An arginine near the target's C-terminus, close to two aspartates, marked one side of the binding site, which also took in the target's N-terminus and a helix bearing two asparagines. The target was a methyltransferase small domain-containing protein from Hyphomicrobiales, and the binder a 63-residue minibinder. Nothing here was measured: the structures were predicted, and every outcome was inferred from them.

Target sequence: MDSVLLGAAVRAGTGQLLDLGAGVGTAGLVALSLDRAKEAVLVERDVATADLAAQNIDDNGFGERARVLPLDIMSPGPMKRAAGLAENFFDVVIANPPFFEAGQGTLAPETSRADARHMDGSALENWARCAAGCARGGGELIVIYPAQGLVHLLNAIAPRFGGVTVLPISPRSGEDATRLLVRGTKGSRAPLTLKATRALHGAAGRDLAPEFDAIFRGQAALDW

Starting binder: MPPPGLVITKAIAKQLFKEYFGDDDDIDDDDDDFQELYKELAKNMSFYEVVEEVRRRRRRRRR

Folding the sequences together gives this model.
């Protein structure tokens, strides 16, 4: 679900897309299949997973429009450049980063808690820094993230991205959001916009809202 | 014009199944619910419709 939403969130007229931590490539490939982006680079550190992403590119006929870099985004800048990851180039960077919870280490002794807090802040900020380095001036970052991670996400992206838009997504009308789509512009100082929550379903019944039904059929992008 | 849609490979279907059903990282390729999902996605049906049907069938089997 999240990977489809992320790919559908890409703005029309995007030229060069970067998918950071692409996995098997679903989000980036959705953006290509909807013609929202012309070309994509998919970064995935696990070689076996990167190979599956390359197979998915070929199976969709995107060999002339997409490629995979088996690369850890936490690698030093010179190593990333040597691997072929362009700097200051991409029109949009998309990410579905792992959820970094501050509380995950609370089951361990106090010393382990301190280590967990240290790792949480560093990891998400490093994703945001990598994205900022790869985006062209005025390029966008788009992230899908759990709603409970809003504060950590905003803290990580705000130093490098402005004009941030937060789109909360709830399962049902009137319910709390469980997911966020967040976008920001590299170098912008424009204020944040918090959009009205969009519900996947109405207040009652099983049917998806028409917008999301079309998205999950691969027939539409998300306008936000 | 609607786009032609993404070709849902086995790897993509497995990822989408994990995203929907949550924390089970050990979904076996031979899992009956996963195999049903993958067959229905090959018919170009909505991912959400297929996953909802799999969830409904799991509830009936638990009875």

Each design was made from, and compared with, the best so far, called the template. Residues belong to the binder unless marked as the target's.

Val7→Lys/Lys39→Ser performed about like the template in silico and was not kept. Position 7 retained its backbone hydrogen bond to target Asn60, which needs no particular side chain, while its packing moved from that residue to target Asp59. Position 39 had no lasting target contact either way.

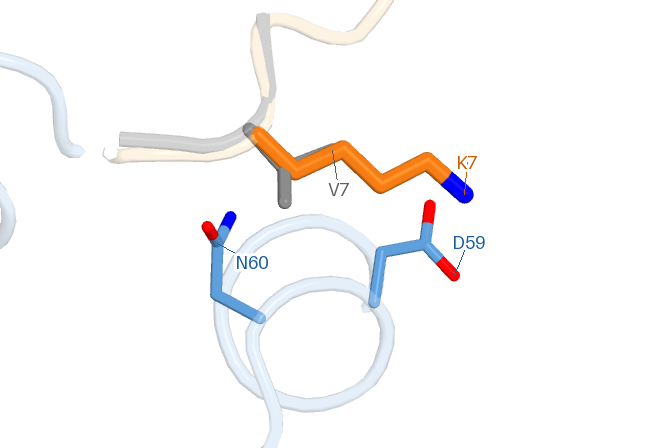
Val7→Lys beside target Asp59 and Asn60, with the old side chain gray, the new one orange and target residues blue. The close-ups each come from a single predicted structure, whose polar contacts are dashed; the text goes by what most predictions agree on, which may be fewer bonds.

Leu6→Arg/Ser46→Thr was expected to hurt badly. Leu6 had rested against target Leu29 and Asn60, and Ser46 against target Arg217, but the edited binder could not be placed reliably. A charge beside the target leucine may have been unwelcome, though neither edit was tested alone.

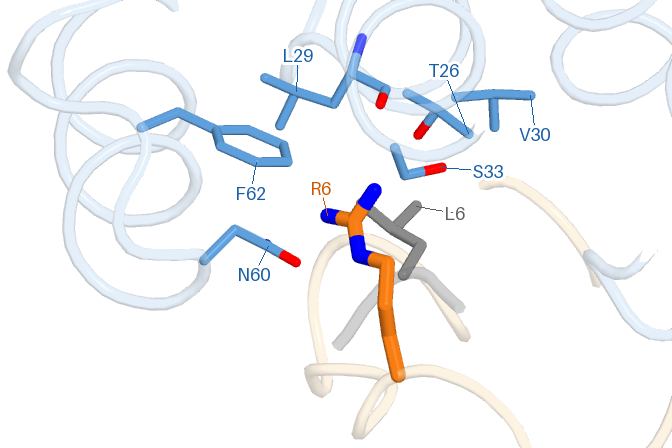
Leu6→Arg, laid onto the template's pose, near target Leu29, Val30, Ser33 and Asn60.

Ala11→Ser/Ser46→Asn outperformed the template in silico and replaced it. Ser11 kept alanine's contacts with target Val24 and Leu52 and added a hydrogen bond to target Asn56. Asn46 stayed against target Arg217 and gained a hydrogen bond to target Asp213. Either small polar group, or both, could explain the gain.

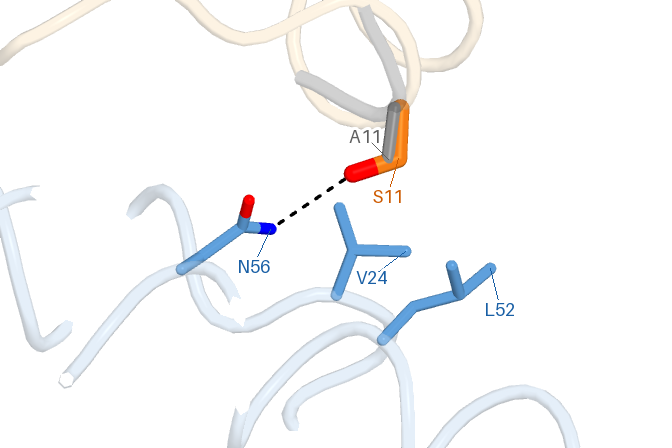
Ala11→Ser with target Val24, Leu52 and Asn56.

Pro3→Phe/Tyr20→His was expected to help, and both edits were carried forward. Pro3 had only grazed target Ser33, whereas Phe3 lay against target Val4, Phe216, Arg217 and Gly218. Neither residue at 20 made steady contact, so the ring covering this partly hydrophobic patch seemed the likelier cause, though it was not isolated.

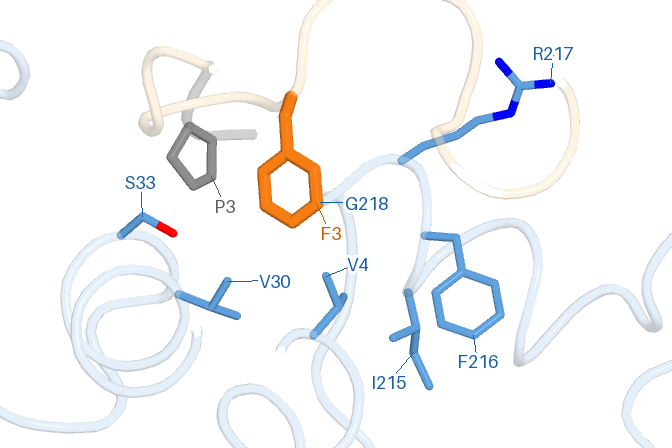
Pro3→Phe, with the old binder laid onto the new pose, near target Val4, Phe216, Arg217 and Gly218.

Glu19→Asn severely underperformed in silico. Glu19 had hydrogen-bonded to the backbone of target Met1, Asp2 and Ser3 and to that serine's side chain; with asparagine, no dependable binding arrangement emerged. The shorter, neutral amide probably could not replace a carboxylate reaching those donors.

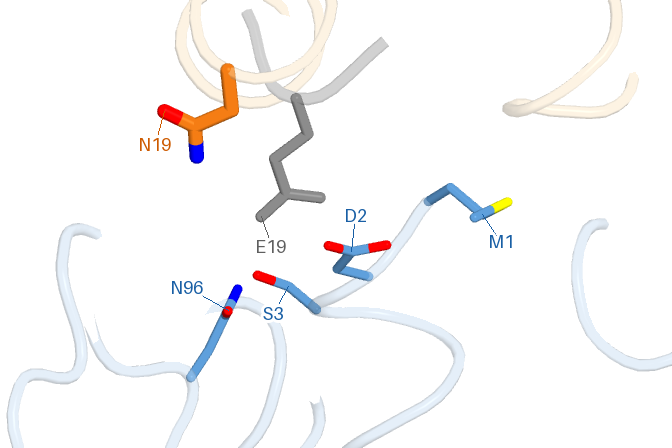
Glu19→Asn with target Met1, Asp2, Ser3 and Asn96.

Pro4→Ile/Leu6→Ala was expected to hurt greatly. Pro4 had touched target Gly218 and Leu6 target Leu29, and the new complex was too uncertain to read. Both designs lacking Leu6 ended this way, suggesting that its hydrophobic bulk mattered, although each carried another edit.

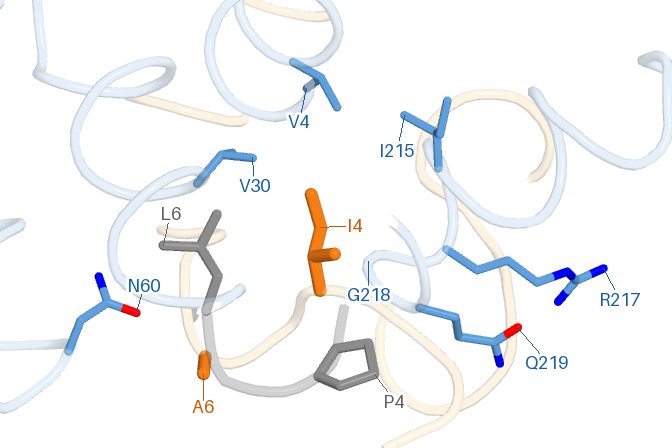
Pro4→Ile/Leu6→Ala near target Val30, Asn60, Arg217 and Gly218.

With Pro4→Tyr/Asn46→His, the design underperformed in silico. Tyr4 added contact with target Arg217, but His46 lost asparagine's hydrogen bond to target Asp213 and its packing against target Phe216. Phe3 also left target Gly218. These losses apparently outweighed the new contact.

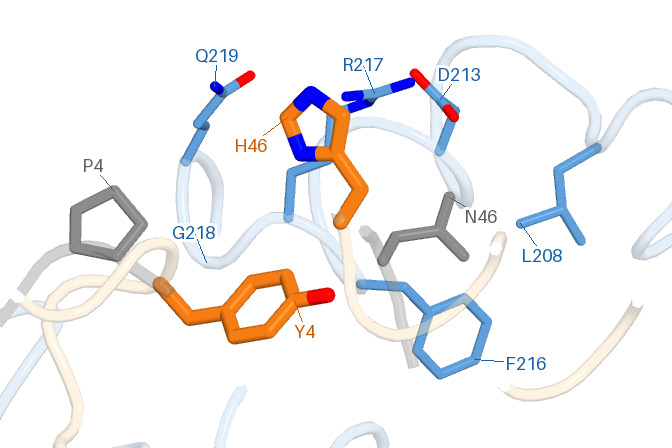
Pro4→Tyr/Asn46→His near target Asp213, Phe216, Arg217 and Gly218.

Gly5→Leu/Asn46→Val underperformed by a wide margin in silico. Leu5, like glycine, only brushed the target. Val46 still met target Arg217 but lost target Phe216, and its hydrocarbon side chain could not hydrogen-bond to target Asp213, plausibly part of the cost.

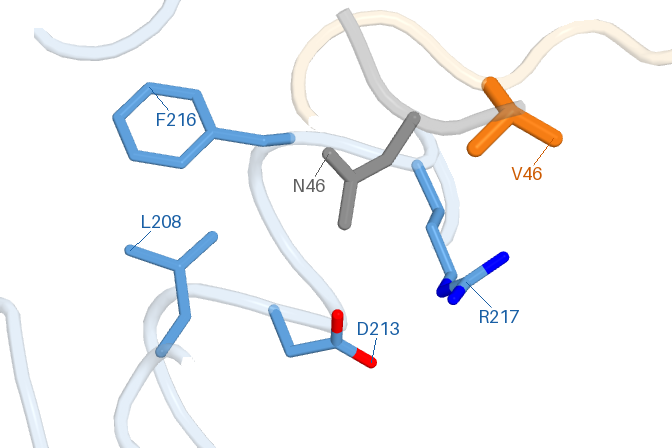
Asn46→Val with target Leu208, Asp213, Phe216 and Arg217.

Gly5→His/Asn46→Gln was expected to hurt. His5 scarcely reached target Asn60. Gln46 preserved the amide yet lost the contacts with target Asp213 and Phe216, hinting that length mattered there as well as chemistry.

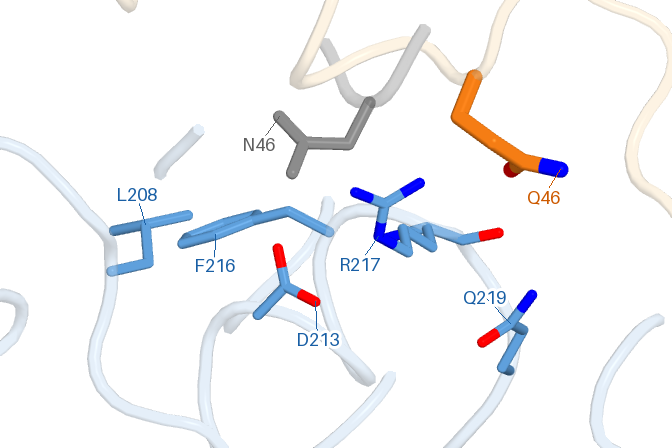
Asn46→Gln near target Asp213, Phe216 and Arg217.

On its own, Ser11→Thr underperformed in silico. The hydrogen bond to target Asn56 and the contact with target Leu52 survived, but packing against target Val24 went. The extra methyl may have kept the residue from seating as closely.

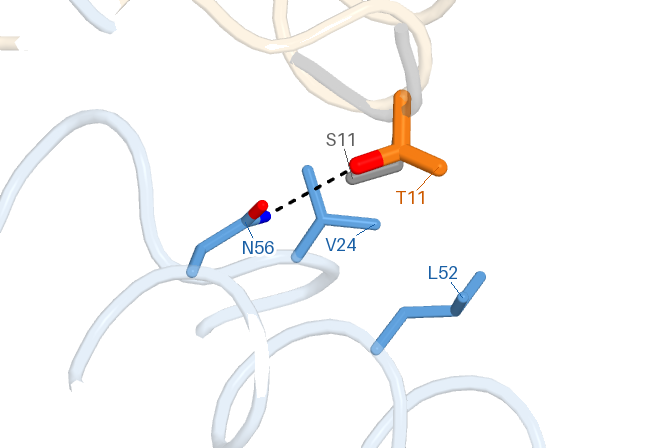
Ser11→Thr with target Val24, Leu52 and Asn56.

Asn44→Asp was expected to hurt. Both residues only skimmed target Arg217, and the new carboxylate formed no salt bridge with it. The contacts did not explain the decline.

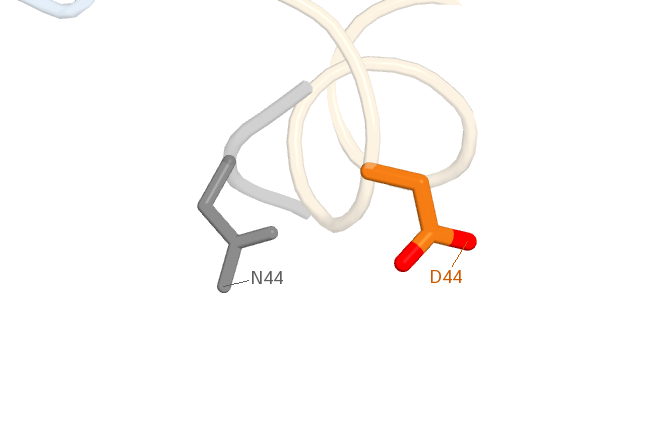
Asn44→Asp, with the old binder laid onto the new pose and no target residue near enough to draw.

The design carrying Pro4→Leu/Gly5→Ala underperformed in silico. Position 4 exchanged contact with target Gly218 for a backbone hydrogen bond to target Ser33, Ala5 made no steady contact, and Phe3 lost target Gly218. Replacing rigid proline and flexible glycine together probably reshaped the loop.

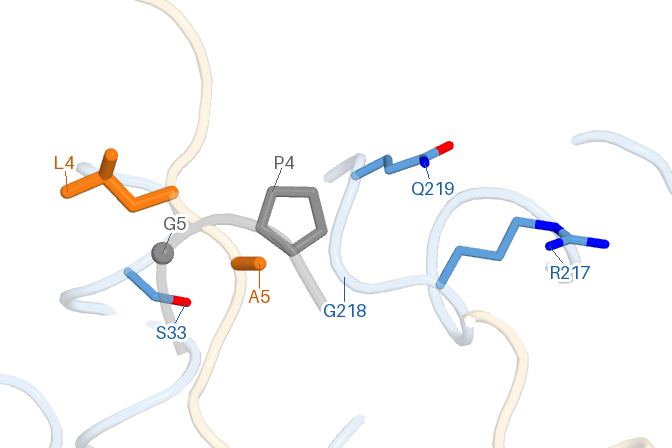
Pro4→Leu/Gly5→Ala with target Ser33, Arg217, Gly218 and Gln219.

Gly5→Trp/Val7→Tyr was expected to hurt substantially. Tyr7 kept the backbone bond to target Asn60 while shifting its packing to target Asp59. Trp5, unlike glycine, lay on target Arg217 and Gly218, and Phe3 lost the latter, so the two rings may have competed for one surface.

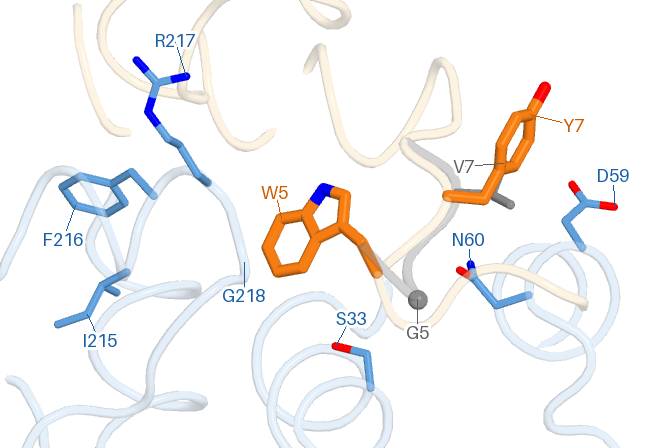
Gly5→Trp/Val7→Tyr near target Asp59, Asn60, Arg217 and Gly218.

Phe47→Leu outperformed in silico and entered the template. Phenylalanine had contacted target Met1, Val4 and Phe216; leucine kept only the last, adding a backbone-to-backbone hydrogen bond with it. Leu16 now reached target Met1 and Val4, and His20 target Met1, although Glu49 lost its salt bridge to target Arg217. The smaller side chain seemingly let the binder's first helix settle closer.

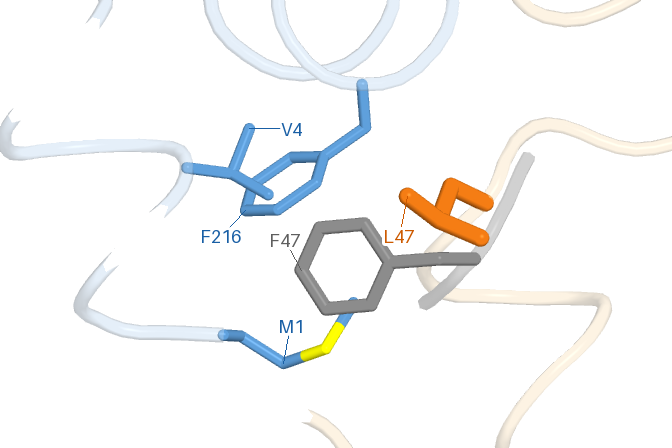
Phe47→Leu with target Met1, Val4 and Phe216.

The charge reversal Glu49→Lys was expected to hurt severely. Glutamate had sat near the like charges of target Asp207 and Asp213, but lysine met another like charge in target Arg217. His20, Leu47 and Tyr48 lost packing against target Met1, Phe216 and Leu200, respectively, suggesting a disturbance that spread across the interface.

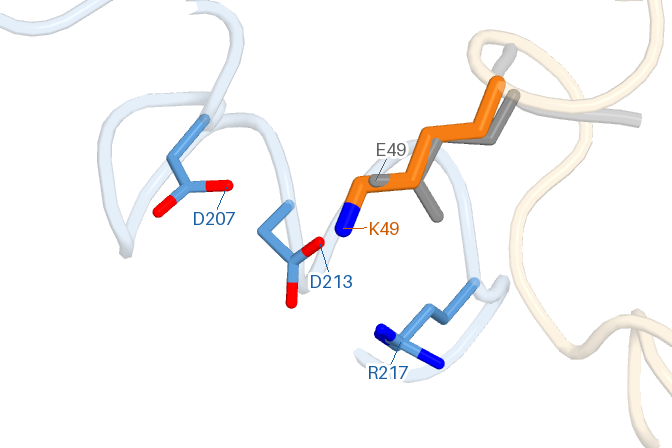
Glu49→Lys with target Asp207, Asp213 and Arg217.

Pro4→Glu/Leu37→Phe underperformed the template in silico. Position 4 traded target Gly218 for a backbone hydrogen bond with target Arg217 and contact with target Gln219. Position 37 had no steady target contact before or after, but Leu16 lost target Met1 and Val4, perhaps through a shift within the binder.

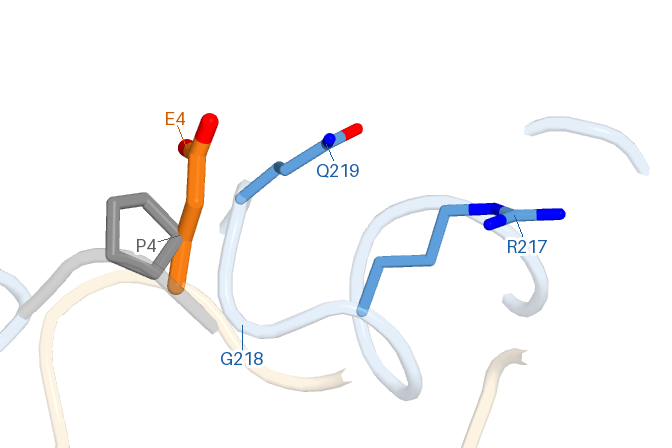
Pro4→Glu with target Arg217, Gly218 and Gln219.

Pro4→Glu/Asp26→Glu was expected to help and became the template. Glu4, which unlike proline has a backbone NH, again bonded to the backbone of target Arg217, now touching both target Gly218 and Gln219. Leu6 gained target Asn60, while position 26 stayed out of steady contact. Since the preceding design shared Glu4, the difference lay in keeping Leu37, adding Glu26, or both.

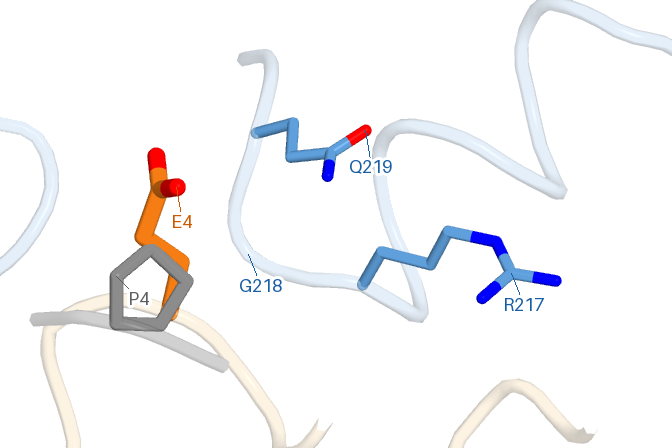
Pro4→Glu beside target Arg217, Gly218 and Gln219.

Val7→Lys/Leu37→Phe heavily underperformed in silico. Lys7 held the backbone bond to target Asn60 but lost valine's packing there. Glu4 lost target Gly218, Leu16 lost target Val4, and Glu19 lost a hydrogen bond to target Asn96. Lys7 had been tolerated in an earlier setting, so suspicion fell on Phe37 acting indirectly, though no design isolated it.

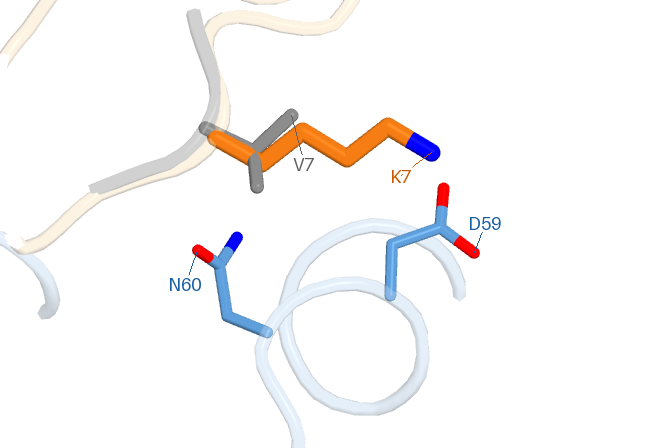
Val7→Lys with target Asp59 and Asn60.

The best design overall carried Pro3→Phe/Pro4→Glu/Ala11→Ser/Tyr20→His/Asp26→Glu/Ser46→Asn/Phe47→Leu. It far outperformed the start in silico, with a confidently predicted interface.

Final binder: MPFEGLVITKSIAKQLFKEHFGDDDEIDDDDDDFQELYKELAKNMNLYEVVEEVRRRRRRRRR

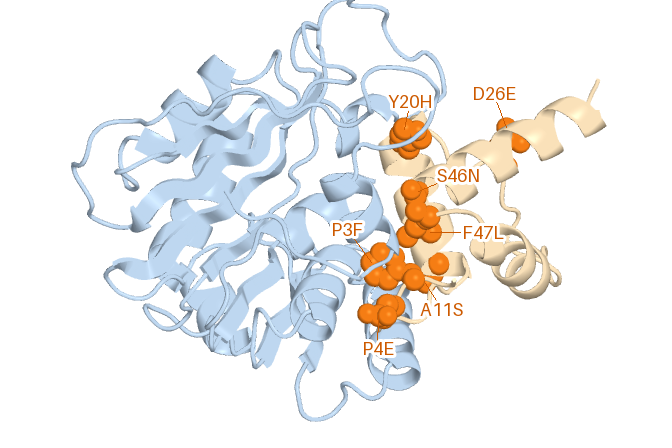
The final complex, with the target pale blue, the binder pale orange and side chains that differ from the start as orange spheres.

The predictions favored a binder with a long acidic side chain at 19, hydrogen-bonding to the target's N-terminal backbone, and Leu16 and His20 against target Met1. They preferred compact polar residues at two sites: serine at 11 for target Asn56, and asparagine at 46 for target Asp213. Favored hydrophobic contacts came from an aromatic ring at 3 against target Val4 and Phe216 and a leucine at 6 against target Leu29, with leucine preferred over phenylalanine at 47. Backbone hydrogen bonds from positions 4, 7 and 47 held target Arg217, Asn60 and Phe216, respectively.

Single edits argued against asparagine at 19, threonine at 11, aspartate at 44 and lysine at 49, despite the target aspartates near that last position. Paired edits argued, less conclusively, against replacing Gly5, Leu6 or Asn46, or placing phenylalanine at 37.